A nanobody against a Nocardia DUF2277 domain-containing protein

The binder covered a largely helical surface of a DUF2277 domain-containing protein from Nocardia, together with adjoining loops and part of the C-terminal tail. Hydrophobic side chains lay among charged ones across this surface. Structures and outcomes alike came from computation, and none was measured by experiment.

Target sequence: MRDNITLLRGLEPAATEQEIYAAALQYVRTVGGVSGLSTATKAAVDKAVTAIAAATTQLLADLPSHPTPSAADSPLRTGSD

Starting nanobody (VHH), numbered sequentially along the chain: EVQLVESGGGVVQPGGSLRLSCVASRIDVSSSVIAWYRQTPGNQRDWLATITSTGYTMYADSVKGRFTVSRDNAKNTVYLQMNSLRPEDTALYYCRDLYRNYWGQGTLVTVSS

Modelled complex:
Amino acid sequence: MRDNITLLRGLEPAATEQEIYAAALQYVRTVGGVSGLSTATKAAVDKAVTAIAAATTQLLADLPSHPTPSAADSPLRTGSD
Amino acid sequence: EVQLVESGGGVVQPGGSLRLSCVASRIDVSSSVIAWYRQTPGNQRDWLATITSTGYTMYADSVKGRFTVSRDNAKNTVYLQMNSLRPEDTALYYCRDLYRNYWGQGTLVTVSS
């Protein structure tokens, strides 16, 4: 299983909205212990993921420019799955 | 077991349109995050579009304005409407449940004159 929680700063091209969303979703699933979604849990999960993705977007915008190893090393961009 | 099945692929001329379907079983698409990807031979799968459990949509820059993802909860189906198709859109198209990391088998789209 691919780990969506990974380095996003400095990617070329820049991290996409989905990459940020996927990391936030994995965090929420892990911390919340949510293995399956129901009608009752999906709203809470979506609210949390939305807030974390927004904070992550802000973080990446606010961090100083940094020459980091490129997207070629990101598990999100180097393989299938 | 969870299964995603794509359909709707085919041969279309440049400038044409197709609608792809991703039918889910054993999961509820209204409680999932479904994404579309495409792949050409020898290349990685490229992300195209995502629809979240509450209906929020995200698009890759390469397809924004041409592709629209949507969902029909009653049919447990996610759609990808593809307009203004170009030869470079030729690929095998997959849907994926991001929450459970399941992939469909793919449906082939060929854009040629």

In the starting model, Tyr99 in the binder's CDR3 lay against the target's Leu25, Arg29 and Leu37. CDR2 faced the target's Glu17, Tyr21, Lys42 and Asp46, while CDR1 reached its Tyr21, Leu37 and Lys42. The framework met the target's Thr16 and Gln18, as well as Arg77 and Thr78 in the tail. Each variant was made from the running best, initially this design, and compared with it.

The variant with methionine in place of Leu98 was predicted to lose affinity for the target. This CDR3 leucine had only grazed the target's Gln18, and the variant could not be docked with confidence. So light a contact did not explain the loss, although the more flexible methionine may have supported the loop less well.

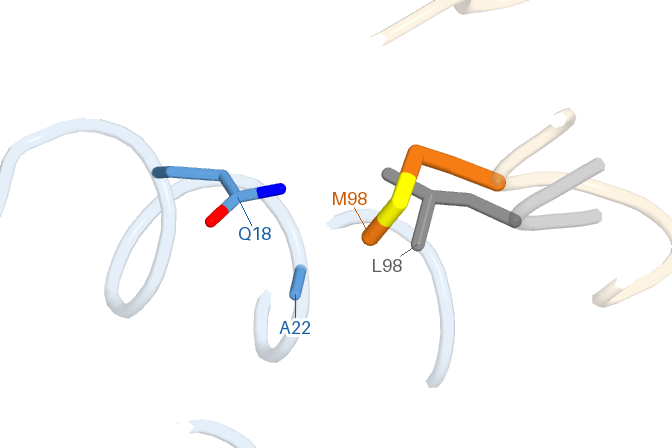
Methionine in place of Leu98 near the target's Gln18 and Ala22, with the old side chain in gray, the new one in orange and target residues in blue. Throughout, dashed lines are the polar contacts of just the one model drawn; the text counts only contacts that most of the models share.

When serine was introduced in place of Tyr99, modelled binding declined. The tyrosine had rested on the target's Leu25, Arg29 and Ser35 to Leu37, hydrogen-bonding to Arg29 and the backbone of Val34. No reliable arrangement emerged with serine, which was probably too small and polar to cover this partly hydrophobic patch.

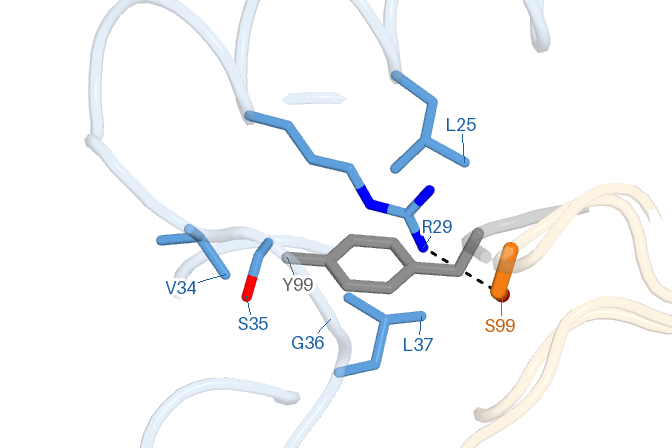
Serine in place of Tyr99, with the target's Leu25, Arg29 and Val34 to Leu37.

With asparagine in place of Met58, the computed interaction lost strength against the running best. The CDR2 methionine had lain across the target's Glu17 and Tyr21, and without it the binder's placement was uncertain. A short amide may have been a poor replacement for a long nonpolar chain beside an aromatic ring.

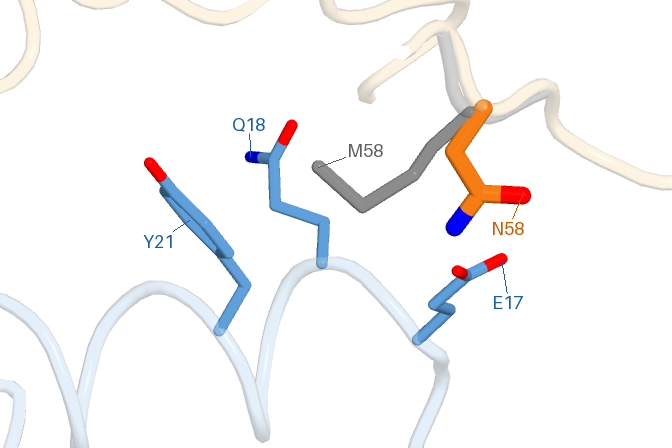
Asparagine in place of Met58, laid onto the earlier pose, with the target's Glu17, Gln18 and Tyr21.

The form with valine in place of Ser31 was expected to grip the target about as tightly as the running best. In CDR1, serine had touched the target's Leu37, and valine extended this to Ser38 and Lys42. Elsewhere, the binder's Gln44 lost its hydrogen bond to the backbone of the target's Thr78. The added packing brought no net benefit, and serine stayed.

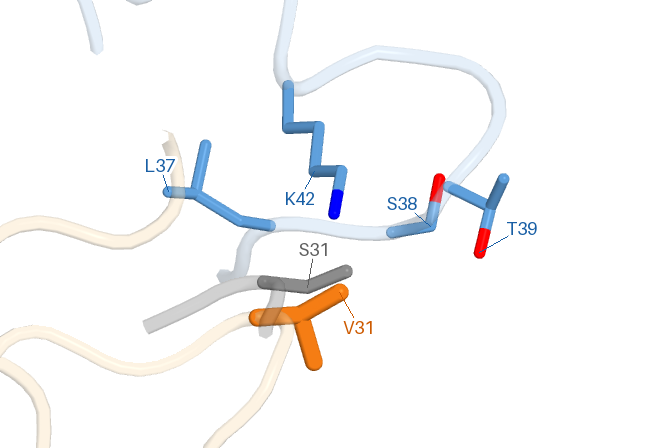
Valine in place of Ser31, with the target's Leu37, Ser38, Thr39 and Lys42.

The variant carrying isoleucine in place of Leu98 had lower predicted affinity. Leucine's faint contact with the target's Gln18 gave way to a complex that could not be modelled reliably. Isoleucine has the same size but branches nearer the backbone, so shape seemed to matter here beyond hydrophobicity alone.

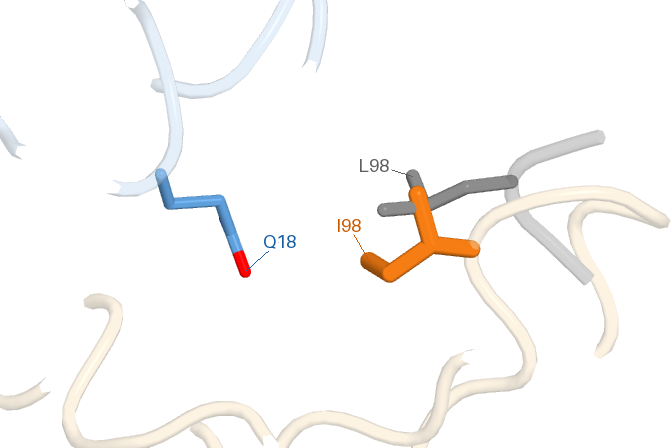
Isoleucine in place of Leu98, with the target's Gln18.

When isoleucine in place of Leu98 was combined with tryptophan in place of Tyr99, computed binding declined. No dependable model showed whether the larger ring could take over tyrosine's contacts around the target's Arg29 and Leu37. Isoleucine had already been unfavorable alone, so tryptophan's own effect remained unknown.

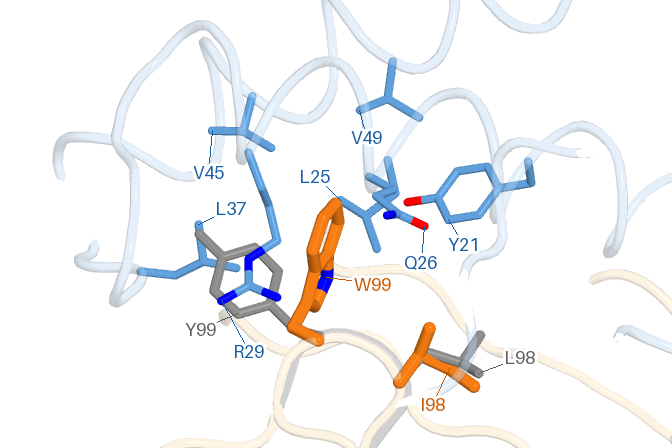
Isoleucine in place of Leu98 and tryptophan in place of Tyr99, laid onto the earlier pose, near the target's Tyr21, Leu25, Arg29 and Leu37.

With leucine in place of Tyr99, the predicted interaction gained strength over the running best. Leucine packed against the target's Arg29 and Leu37 but made none of tyrosine's hydrogen bonds, and the binder's Ser31 lost its packing on the target's Leu37. The gain despite these losses suggested that a compact hydrophobic fit counted for more than polar bonding here. This variant became the running best.

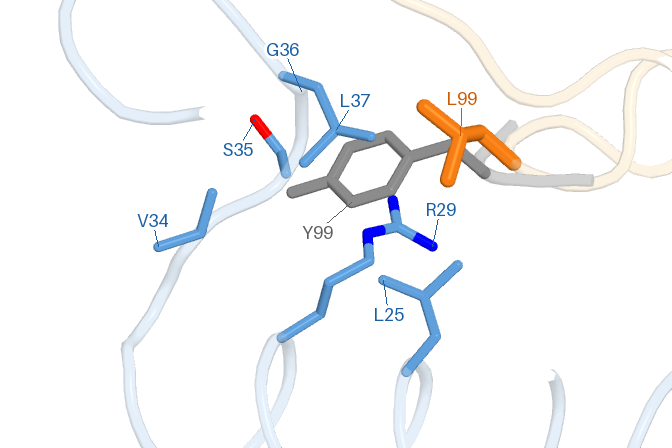
Leucine in place of Tyr99, with the target's Leu25, Arg29 and Val34 to Leu37.

The form with leucine in place of Asn101 was predicted to grip the target far less tightly. This CDR3 asparagine had only brushed the target's Arg2, and the variant found no convincing bound position. A nonpolar group may have suited the charged neighborhood poorly, but the contacts did not account for so large a drop.

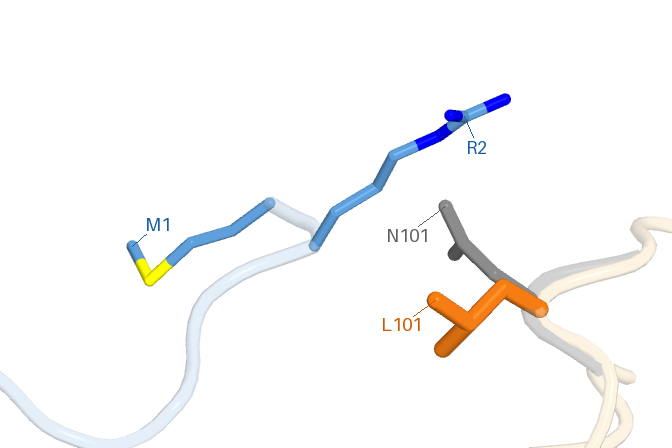
Leucine in place of Asn101, laid onto the earlier pose, with the target's Met1 and Arg2.

The variant with leucine in place of Ser53 was expected to lose much of its affinity. In the running best, this CDR2 serine sat against the target's Leu37. Although leucine might seem a natural partner for that residue, the docking became unreliable, perhaps because there was little room for a branched side chain.

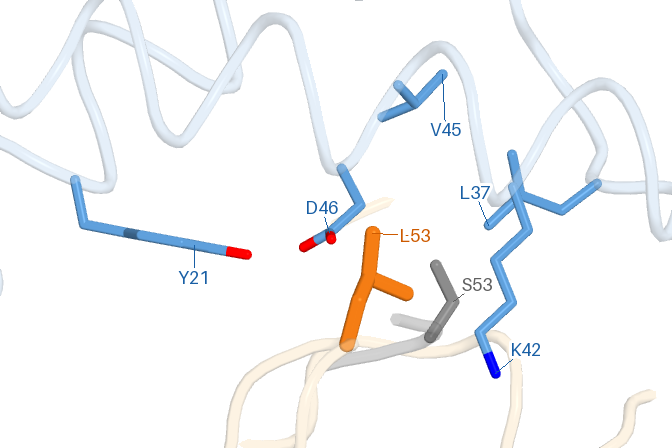
Leucine in place of Ser53, with the target's Tyr21, Leu37, Lys42, Val45 and Asp46.

When leucine was put in place of Met58, modelled binding declined sharply. Methionine had spanned the target's Glu17, Gln18 and Tyr21, whereas the leucine variant had no trustworthy pose. Keeping the position hydrophobic was not enough, which pointed to a need for methionine's reach or flexibility.

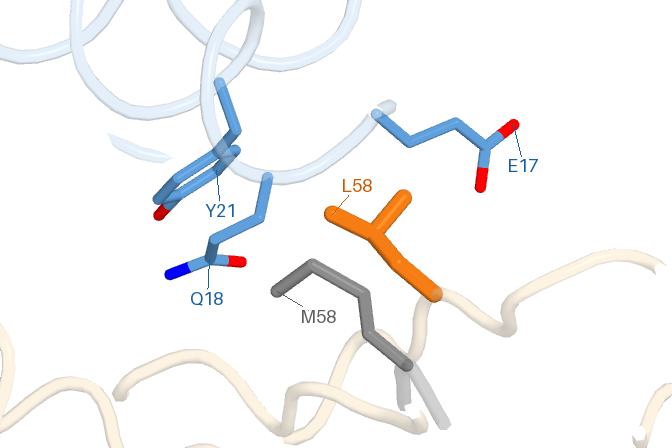
Leucine in place of Met58, with the target's Glu17, Gln18 and Tyr21.

With valine in place of Met58, the computed interaction lost a great deal of strength. Again the binder could not be positioned with confidence. Like asparagine and leucine, valine is shorter than methionine and branched, and probably could not lie along the target's Glu17 and Tyr21 in the same way.

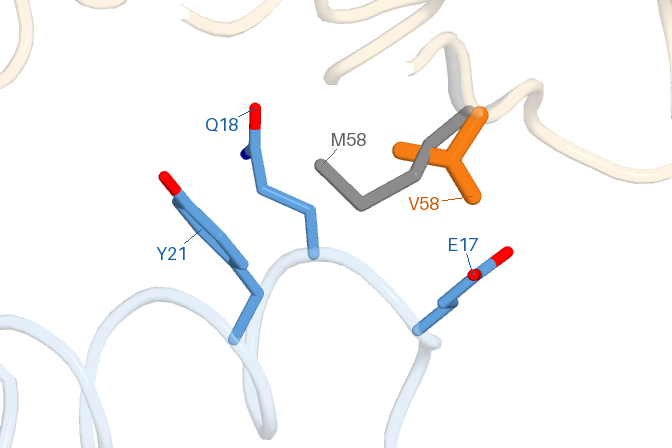
Valine in place of Met58, laid onto the earlier pose, with the target's Glu17, Gln18 and Tyr21.

The form with histidine in place of Arg96 was predicted to grip the target far more tightly. Arginine, at the base of CDR3, had made no lasting contact, and histidine only skimmed the target's Leu76. The larger changes lay in the framework: the binder's Arg45 formed a backbone-to-backbone hydrogen bond with the target's Arg77, and its Gln44 and Trp47 gained packing on the target's Ala71 and Glu17, respectively. Hydrogen bonds to the target's Gln18 and Glu17 were lost. A compact, largely neutral ring may have let the target's tail settle against the framework. The substitution was carried forward.

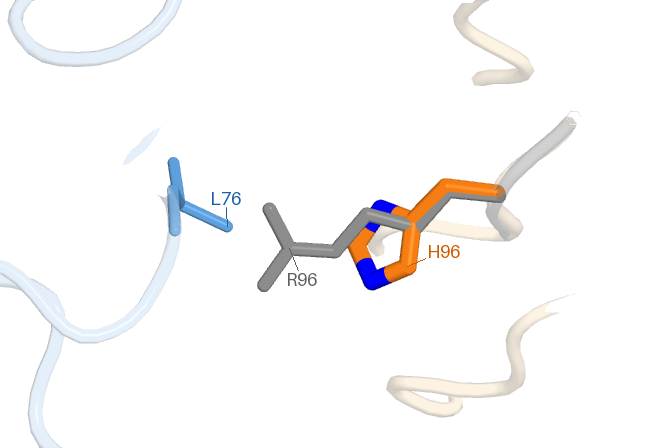
Histidine in place of Arg96, with the old binder laid onto the new pose, beside the target's Leu76.

The variant with alanine in place of Ser30 kept roughly the predicted affinity of the running best. Both residues bonded to the target's Lys42 through their backbone, so the CDR1 hydroxyl appeared dispensable. The binder's Tyr37 gained packing on the target's Leu76, while its Gln44 left the target's Ala71. Serine was retained.

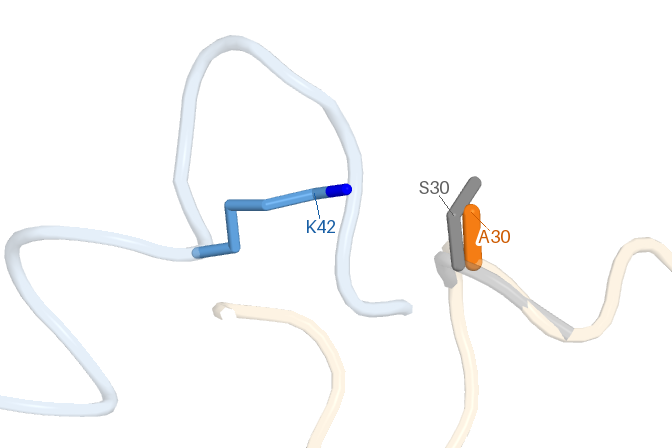
Alanine in place of Ser30, with the target's Lys42.

When arginine in place of Ser30 and asparagine in place of His96 were introduced together, computed binding fell steeply. The backbone bond from position 30 to the target's Lys42 survived, but asparagine made no steady contact. The binder's Gln44 and Arg45 lost their hold on the target's tail, and the earlier hydrogen bonds to the target's Gln18 returned. This resembled a reversal of histidine's effect, though arginine near a lysine could also have been costly, and the two were not separated.

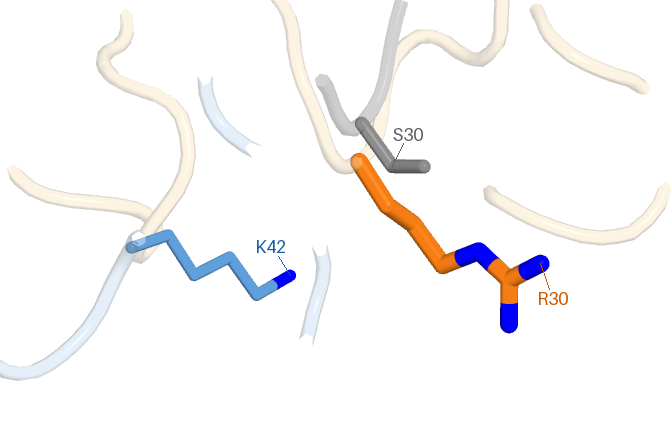
Arginine in place of Ser30, with the target's Lys42.

With serine in place of Thr54 and phenylalanine in place of Leu99, the modelled interaction lost strength. In CDR2, serine kept threonine's hydrogen bond to the target's Asp46 but not its packing on Lys42. Phenylalanine retained leucine's contacts, by now the target's Leu25, Arg29 and Leu37, and added Gly36, while the binder's Ser53 came away from the target's Leu37. Either the missing methyl group or the bulkier ring could have been responsible.

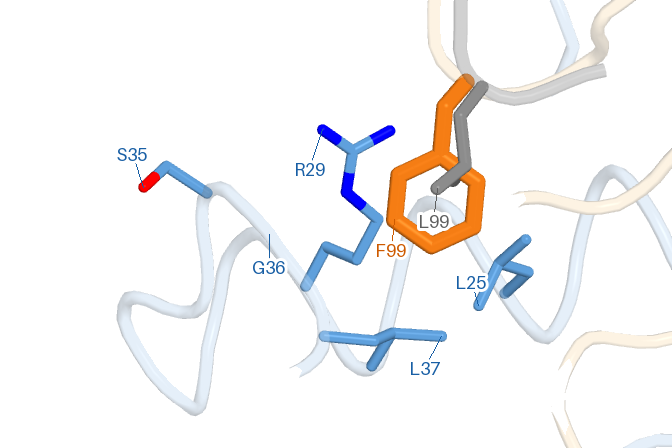
Phenylalanine in place of Leu99, with the target's Leu25, Arg29 and Ser35 to Leu37.

The form with asparagine in place of Thr54 and lysine in place of Asn101 was expected to grip far less tightly. Asn54 still touched the target's Asp46 but lost the hydrogen bond and the contact with Lys42. At position 101, asparagine had met the target's Arg2 and Asp81, whereas lysine met only Asp81, possibly repelled by the arginine. The binder shifted, and its Gln44 and Arg45 released the target's tail. Neither substitution could be blamed alone.

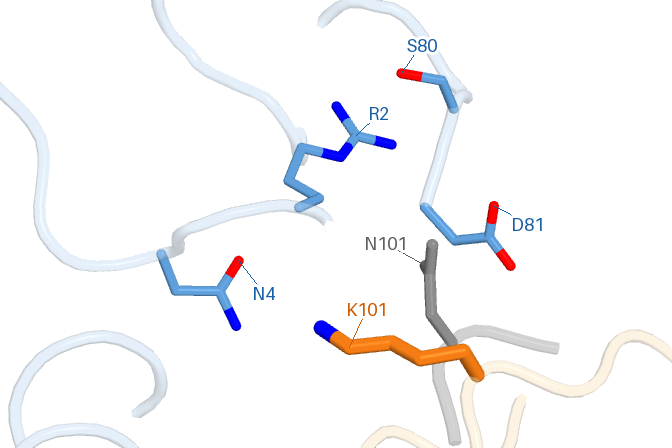
Lysine in place of Asn101, with the target's Arg2, Asn4, Ser80 and Asp81.

The variant with asparagine in place of Ser31 and asparagine in place of Tyr56 was predicted to gain affinity. Ser31 had bonded to the backbone of the target's Leu37, whereas Asn31 packed on Leu37 and Ser38 and hydrogen-bonded to Lys42. In CDR2, Tyr56 had hardly reached the target's Glu17, whereas Asn56 bonded to Asp46. The binder's Gln44 and Ser53 lost packing on the target's Ala71 and Leu37, respectively. Amides can accept a bond from lysine and donate one to aspartate, which plausibly explained the gain, though the credit could not be divided. Both substitutions entered the running best.

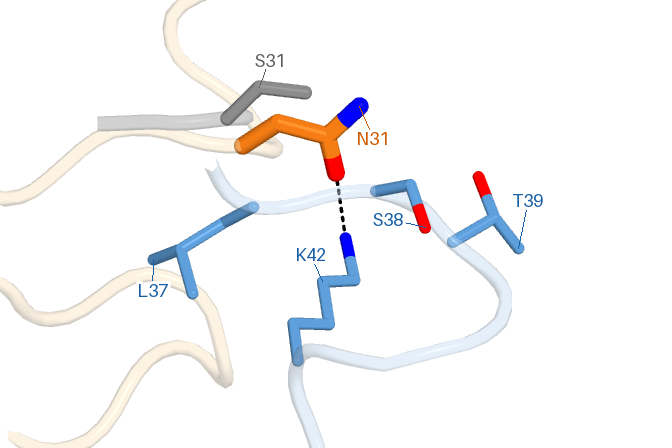
Asparagine in place of Ser31, with the target's Leu37, Ser38, Thr39 and Lys42.

When isoleucine was introduced in place of Leu99, predicted binding held about steady. It covered the target's Leu25, Arg29 and Leu37 as leucine had, and added a bond from its backbone to Arg29. This patch seemed to accept either aliphatic shape, and leucine stayed.

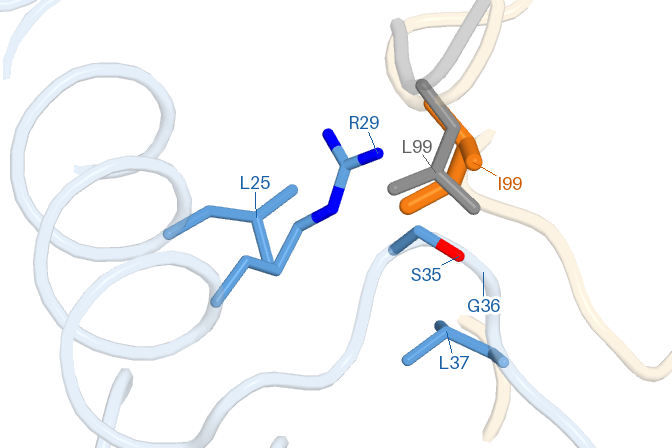
Isoleucine in place of Leu99, with the target's Leu25, Arg29 and Ser35 to Leu37.

With arginine in place of Ser53, the computed interaction lost strength. Arginine kept serine's contact with the target's Lys42, and both packed on Leu37 and bonded to its backbone. However, the binder's Asn31 traded its contacts with the target's Ser38 and Lys42 for a bond to the Leu37 backbone, and its Asn56 lost the bond to the target's Asp46. As with leucine here, a larger side chain probably crowded its neighbors.

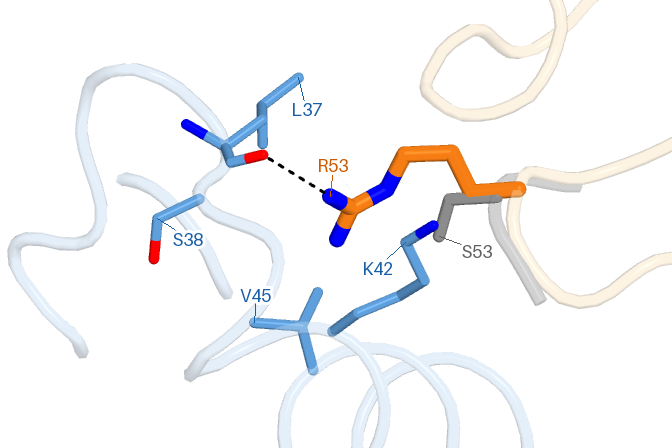
Arginine in place of Ser53, with the target's Leu37, Ser38, Lys42 and Val45.

The best design overall carried Asn31, Asn56, His96 and Leu99. It was predicted to bind far better than the starting nanobody, with a confidently modelled interface.

Final sequence: EVQLVESGGGVVQPGGSLRLSCVASRIDVSNSVIAWYRQTPGNQRDWLATITSTGNTMYADSVKGRFTVSRDNAKNTVYLQMNSLRPEDTALYYCHDLLRNYWGQGTLVTVSS

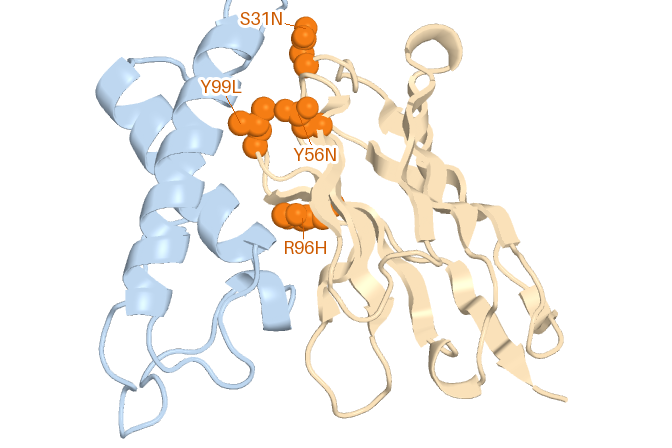
The final complex, with the target in pale blue, the binder in pale orange and side chains that differ from the start as orange spheres.

The predictions favored nonpolar cover for the target's Tyr21, Ala22, Leu25 and Leu37. On the binder, this meant leucine at 98, leucine or isoleucine at 99 and methionine at 58, with Val33 and Thr52 also resting on the target's Tyr21. Around the target's Lys42 and Asp46, they favored small, neutral polar residues: Asn31, Ser53, Thr54 and Asn56. The binder's Trp47 and Thr50 held the area around the target's Gln18, and Asn101 was the preferred neighbor for the target's Arg2. Histidine at 96 gave the largest gain from a single substitution, apparently by helping the binder's framework, especially Arg45, engage the target's tail.

The predictions argued against bulk at 53, shorter branched residues at 58, methionine or isoleucine at 98, serine at 99 and leucine at 101. Variants that lost the framework's hold on the target's Arg77 fared especially badly, and extra contacts at a substituted position were no guarantee of better predicted binding.